# Side-chain substitutions in a minibinder against acyl carrier protein

The starting design is a 71-residue minibinder that lays its first and third helices against a largely helical surface of acyl carrier protein. All structures and outcomes here are predictions, unsupported by any measurement of affinity.

Target sequence: MLNERIKNALHVLNQEVNSIDKSTDRYKVMHEIKQELESINKGEWWYLQPEYQTRELNDVEKEIVKFITTRYCDTSENDVSANFNLTKLEVEEKFNFDWLDWLEMVMELEEKFNVEVDEKFENNETKLYELAEHIQNML

Starting design: QSMILTKKDEEVITRVIYIVAGEPDLTIRVINIKKVIDKYEDELSDFGLKIVERMFQKADKYQKIQAARLQ

Modelled complex:
Amino acid sequence: MLNERIKNALHVLNQEVNSIDKSTDRYKVMHEIKQELESINKGEWWYLQPEYQTRELNDVEKEIVKFITTRYCDTSENDVSANFNLTKLEVEEKFNFDWLDWLEMVMELEEKFNVEVDEKFENNETKLYELAEHIQNML
Amino acid sequence: QSMILTKKDEEVITRVIYIVAGEPDLTIRVINIKKVIDKYEDELSDFGLKIVERMFQKADKYQKIQAARLQ
Repeated sequence: MLNERIKNALHVLNQEVNSIDKSTDRYKVMHEIKQELESINKGEWWYLQPEYQTRELNDVEKEIVKFITTRYCDTSENDVSANFNLTKLEVEEKFNFDWLDWLEMVMELEEKFNVEVDEKFENNETKLYELAEHIQNML
Repeated sequence: QSMILTKKDEEVITRVIYIVAGEPDLTIRVINIKKVIDKYEDELSDFGLKIVERMFQKADKYQKIQAARLQ
């Protein structure tokens, strides 16, 4: 979360970004910095860092990666593990999930870890890391 | 990983934001951001330092792309 002073400065940056030619390197650097600061405000910053994307996986994350790579052979473990910031909807598109695949993944995780996953994690806006953390917190 | 910013973190991040918004020259921008980071790095939390270093890395990336185009 960002304080009022940073939010005011970010507002100024947003106005400058919107007034600059988008093809310029000046726009590109300002836009990328704006996006990073906005991710902090959304609570998403850590999940977008290279350190997170190359992290050593915990057991829940390993099972998620195993599910996806086992069923969708055109994807790699690194591609899955780097993309835990994606929503259910984005995961379904990126990894070609049909309407049952997310539910099947959740059910296999429930069985493997002997937990019950809250029904709210079937929401299209649920992020993969939110599901993983929810289960991890119940172990 | 803590995502809580200290008051000093917020002050320094704000200064870097104003450099990014106000300095159109990519080389001067990189230099000025680096000066701010060097001056305050020992006063920043680990999280605050990572944020300003990421801001520096982005500014540096595009300065290097610009420099490469002149070759």

From the binder's first helix, Ile13, Ile17, Tyr18 and Val20 cover a nonpolar patch that includes target Ile6, Ala9, Val12, Leu13, Ile33 and Leu37. The third helix runs from target Trp45 along an acidic stretch, where binder Lys58, Lys61 and Arg69 pair with target Glu36, Glu32 and Asp25, respectively. All substitutions are made in the binder, each round building on the best design so far, the current lead.

## The helical contact face

Round 1 puts asparagine in place of Arg54, in the third helix, and scores far above the starting design. Arginine lies against target Glu36, hydrogen-bonds to target Gln49 and forms a salt bridge with target Glu51. Asparagine gives up the bridge, keeps the other contacts and adds a hydrogen bond to Glu36. A short amide may fit this polar site better than a long, flexible cation. The variant becomes the current lead.

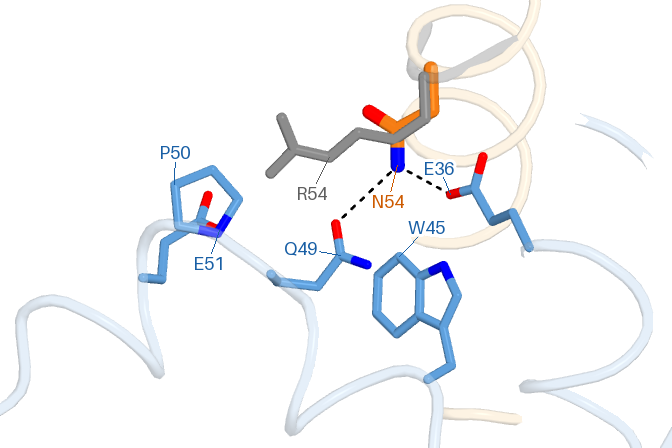
Asparagine (orange) in place of Arg54 (gray), with target residues including Glu36, Gln49 and Glu51 in blue. Here and below, any dashes link polar atoms that lie close in one sampled model; the text goes by what most predictions agree on, which may be fewer bonds.

With aspartate in place of Glu10, in the first helix, round 2 scores level with the current lead and is not retained. The shorter acid still hydrogen-bonds to target Asn3 and touches target Ile6, so either length appears adequate.

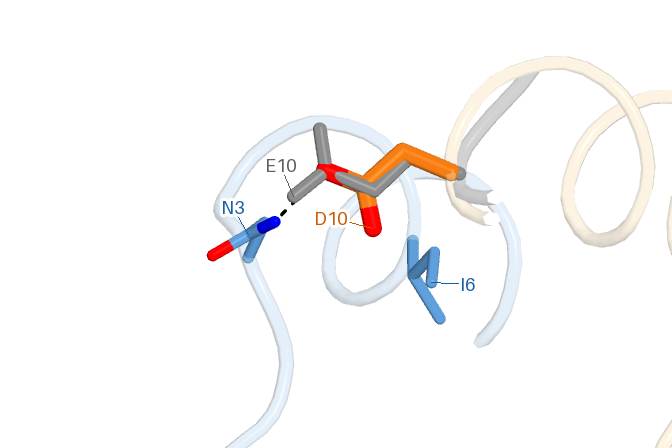
Aspartate in place of Glu10, beside target Asn3 and Ile6.

Round 3 combines valine in place of Thr14, threonine in place of both Ile17 and Pro24, and tyrosine in place of Phe47. It scores below the current lead and is dropped. Valine adds target Ile6 and Ala9 to its contacts, and the other new residues keep their partners. Elsewhere, binder Asn54 gains target Trp45 but loses its bond to target Gln49, while binder Glu10 and Ala21 part from target Ile6 and Leu13. These rearrangements may account for the decline, but no single substitution can be blamed.

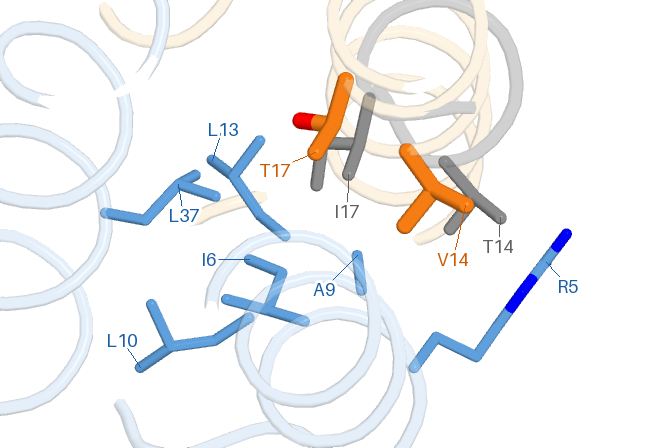
Threonine in place of Ile17 and valine in place of Thr14, near target Arg5, Ile6, Ala9, Leu13 and Leu37.

## The chain ends

Tyrosine in place of Gln1, in round 4, makes no appreciable difference and is set aside. The ring reaches target Trp45 as well as the original partner, Trp46, but extra contact from a presumably mobile terminus may be worth little.

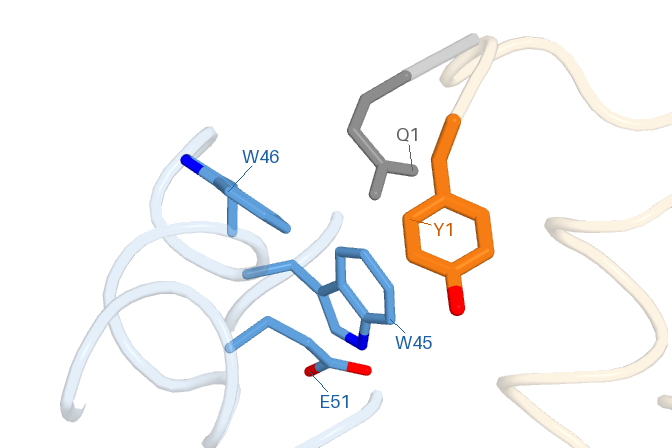
Tyrosine in place of Gln1, with target Trp45 and Trp46.

Round 5 introduces lysine in place of Arg69, late in the third helix, and scores alongside the current lead. The salt bridge to target Asp25 survives, and the close approach to positively charged target Lys28 disappears. That repulsion seems to be minor, and arginine stays.

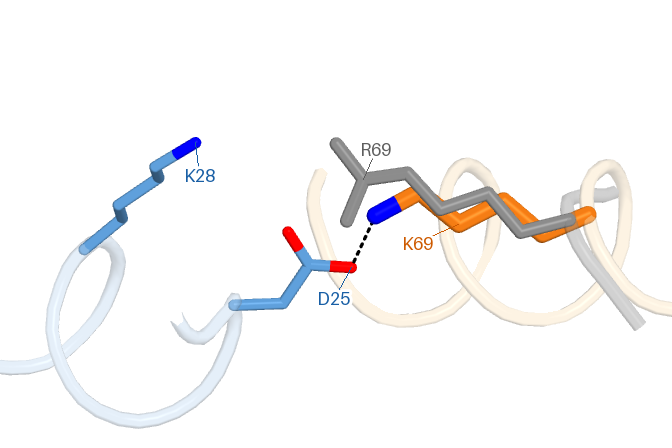
Lysine in place of Arg69, with target Asp25 and Lys28.

## The nonpolar contacts

In round 6, serine in place of Ile17 scores about the same as the current lead and is not adopted. Serine still meets target Ala9 and Leu13 and trades target Leu37 for Val12. Meanwhile, binder Glu10 leaves target Asn3 and Ile6 for a salt bridge with target Arg5, which binder Leu5 now also touches. These gains may offset the loss of nonpolar bulk.

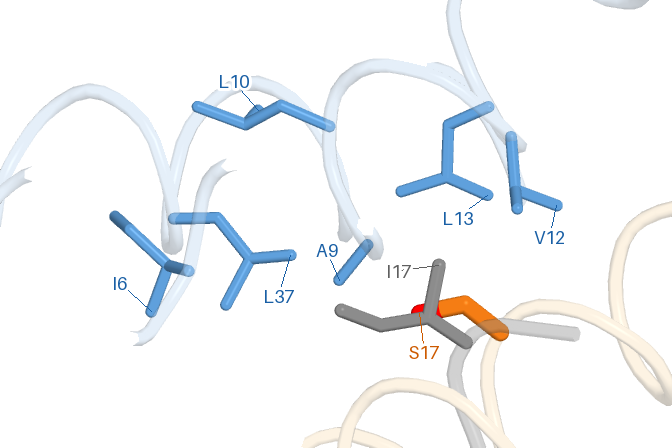
Serine in place of Ile17, facing target Ala9, Val12, Leu13 and Leu37.

Round 7 isolates tyrosine in place of Phe47, early in the third helix, and scores on a par with the current lead, which stands. Both rings rest on target Trp45, and the hydroxyl finds no new partner.

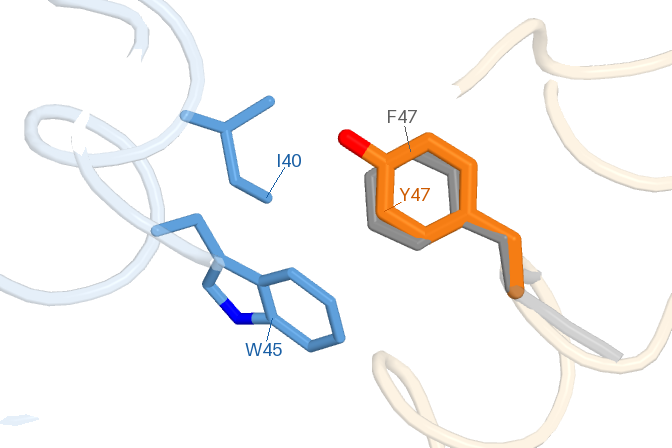
Tyrosine in place of Phe47, with target Ile40 and Trp45.

Serine in place of Phe47 follows in round 8, again with little effect. Serine has no lasting contact with the target, which suggests that the ring's contact with target Trp45 is dispensable. The current lead keeps phenylalanine.

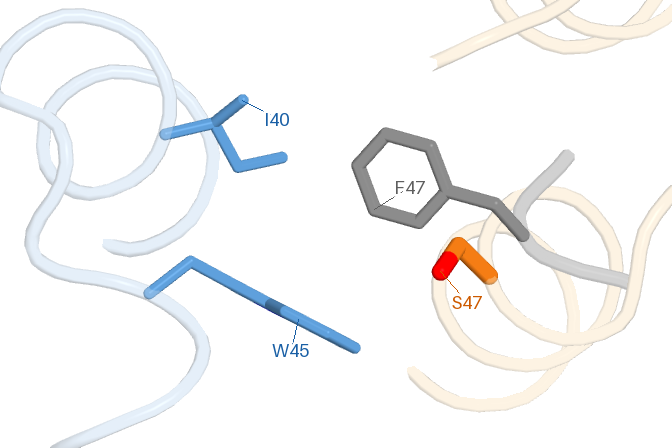
Serine in place of Phe47, with target Ile40 and Trp45.

## The charged margins

Round 9 sets methionine in place of Arg29, in the second helix, and scores above the current lead. The arginine sits near another positive charge, target Arg26. Methionine only grazes target Val29, while binder Glu23 gains a backbone hydrogen bond to Arg26. Relief of repulsion and a better-seated loop are thus likelier explanations than new packing. The substitution is carried forward.

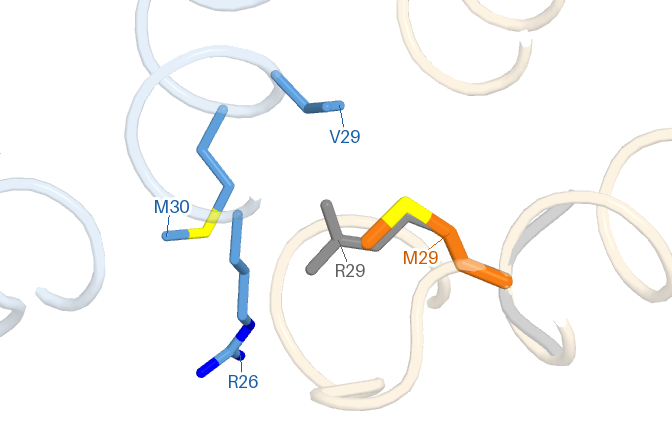
Methionine in place of Arg29, near target Arg26, Val29 and Met30.

Round 10 brings together aspartate in place of Glu10, methionine in place of Lys50, tyrosine in place of Phe56 and glutamate in place of Gln66. The combination scores above the current lead and replaces it. Aspartate keeps the hydrogen bond to target Asn3 but loses target Ile6. Methionine remains on target Trp45, without the salt bridge that lysine by now makes to target Glu51. Neither ring at position 56 engages the target steadily, and the new glutamate presses against target Asp25 despite their like charges.

Elsewhere, binder Met3 and Lys58 gain packing with target Trp46 and Glu36, while binder Phe47 and Ile51 lose it with target Ile40 and Trp45. These mixed changes do not explain the improvement, and the aspartate alone was neutral in round 2.

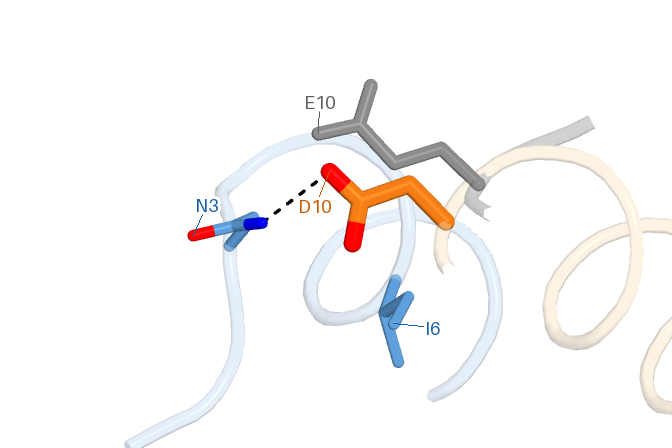
Aspartate in place of Glu10, with target Asn3 and Ile6.

## The loops and the first helix

In round 11, proline in place of Leu5, glutamine in place of both Glu23 and Glu66, and arginine in place of Met29 together score far below the current lead and are discarded. Beforehand, binder Leu5 brushes target Leu2, Asn3 and Ile6, and the Glu23 backbone bond to target Arg26 is intact. The variant cannot be placed reliably, so its contacts are unknown. Renewed repulsion from Arg26 or a loop constrained by proline could contribute, but the effects cannot be separated.

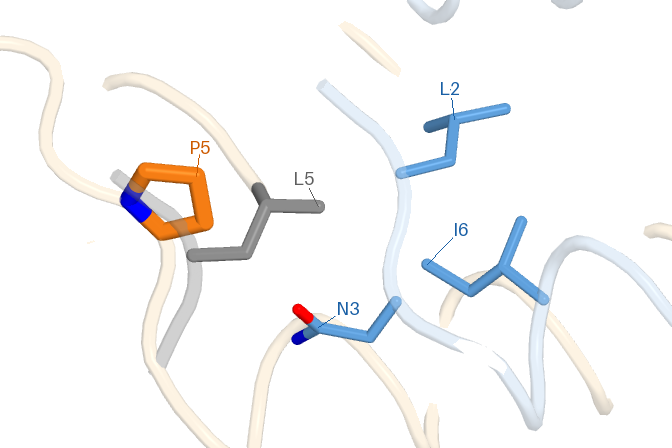
Proline in place of Leu5, overlaid on the earlier design's pose near target Leu2, Asn3 and Ile6.

Phenylalanine in place of Met3, the sole substitution of round 12, also scores far below the current lead and is rejected. Methionine reaches from the N-terminal loop to target Trp46, whereas the variant has no dependable binding geometry. Possibly a rigid ring cannot fit where a flexible side chain does.

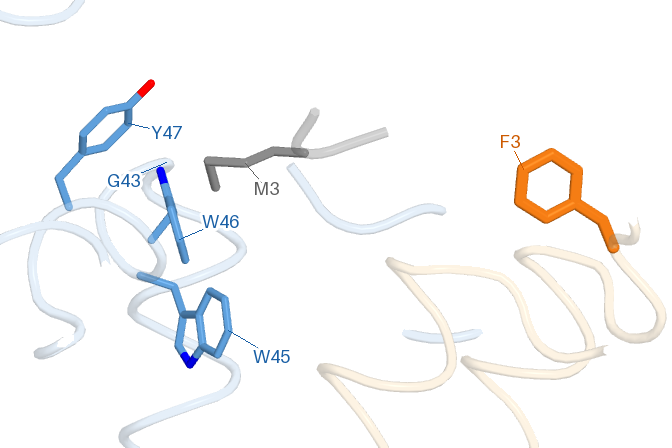
Phenylalanine in place of Met3, overlaid on the earlier design's pose near target Gly43, Trp45 and Trp46.

Round 13, with serine in place of Thr14, scores even with the current lead, so threonine remains. Serine keeps target Arg5 and adds target Ile6, while binder Asp10 exchanges its hydrogen bond to target Asn3 for bonds to the backbone of Arg5 and Ile6. The two arrangements seem roughly equivalent.

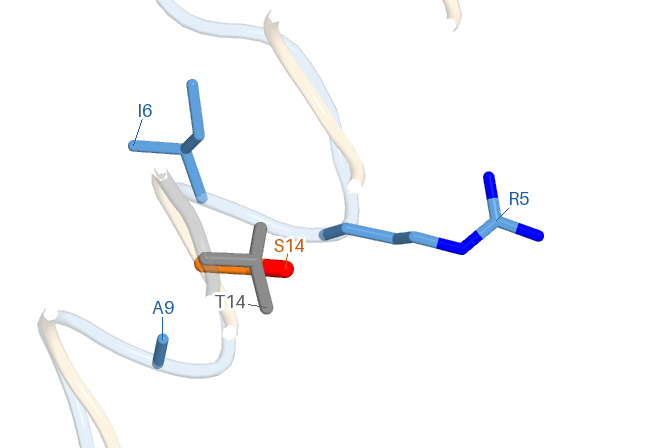
Serine in place of Thr14, with target Arg5, Ile6 and Ala9.

Round 14 installs phenylalanine in place of Leu5, tryptophan in place of both Ile13 and Thr14, and tyrosine in place of Phe47. It scores far below the current lead and goes no further. On the target, the phenylalanine meets Leu2, the tyrosine spans Trp45 and Trp46, and Ile6 remains the partner of position 13. However, binder Trp14 contacts target Asn8 and Ala9 instead of Arg5, the whole binder shifts, and its Asp10 and Ile17 lose target Asn3 and Ala9. Crowding along the first helix is a plausible cause, although neither tryptophan is tested alone.

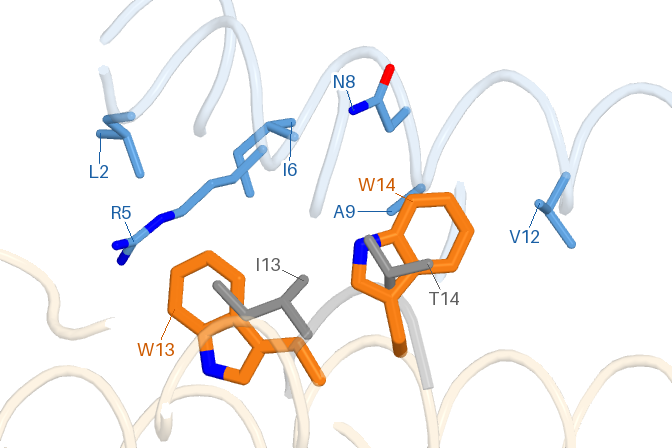
Tryptophan in place of both Thr14 and Ile13, near target Arg5, Ile6, Asn8 and Ala9.

## The edge at target Asp25

Lysine in place of Glu66, in round 15, scores neither above nor below the current lead and is not kept. It removes the like-charge pairing with target Asp25 but scarcely reaches that residue. Binder Tyr62 also loses Asp25, and binder Met3 loses target Trp46, which may cancel any electrostatic benefit.

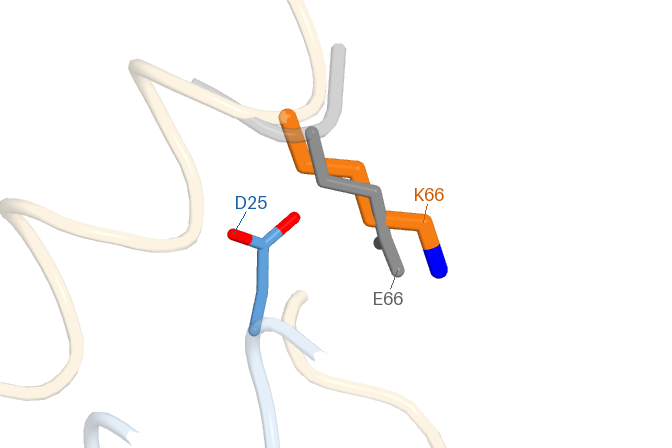
Lysine in place of Glu66, beside target Asp25.

Round 16 returns to lysine in place of Arg69 and matches the current lead without displacing it. Once more the salt bridge to target Asp25 persists and target Lys28 is no longer close, suggesting that either cation serves.

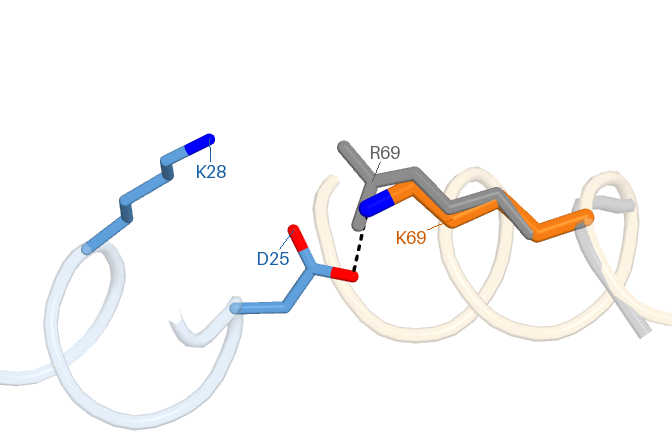
Lysine in place of Arg69, near target Asp25 and Lys28.

## The interface as a whole

The best design is that of round 10, which scores far above the start and has a confidently predicted interface. It carries Asp10, Met29, Met50, Asn54, Tyr56 and Glu66.

Final design: QSMILTKKDDEVITRVIYIVAGEPDLTIMVINIKKVIDKYEDELSDFGLMIVENMYQKADKYQKIEAARLQ

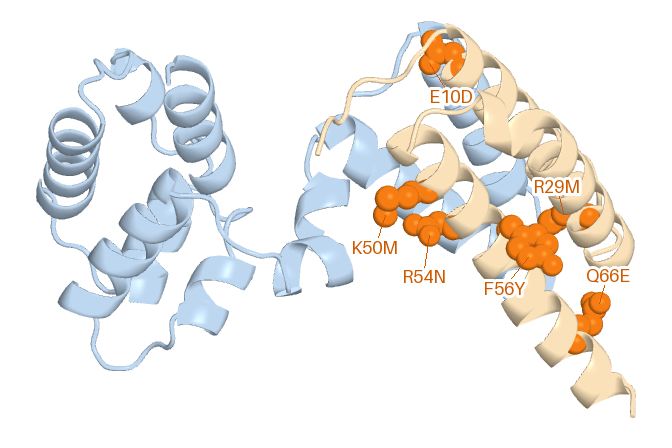
The final complex, with the target pale blue, the binder pale orange and side chains that differ from the start as orange spheres.

The predictions most clearly favor a short amide at binder position 54, hydrogen-bonded to target Glu36, and an uncharged residue such as methionine at 29, near target Arg26. They also prefer methionine to phenylalanine at 3, beside target Trp46. Either acid serves at 10 and either lysine or arginine at 69, while 1, 47 and 66 tolerate the single substitutions tried.

In the modelled interface, binder Ile13, Ile17, Tyr18, Val20, Ile51 and Met55 cover the nonpolar surface, and Lys58, Lys61 and Tyr62 engage the acidic stretch. Most of these are never varied, and position 17 accepts serine, so their individual importance remains an inference. The predictions argue against arginine at 29 or 54, against phenylalanine at 3 and, less certainly, against bulky rings at 13 and 14.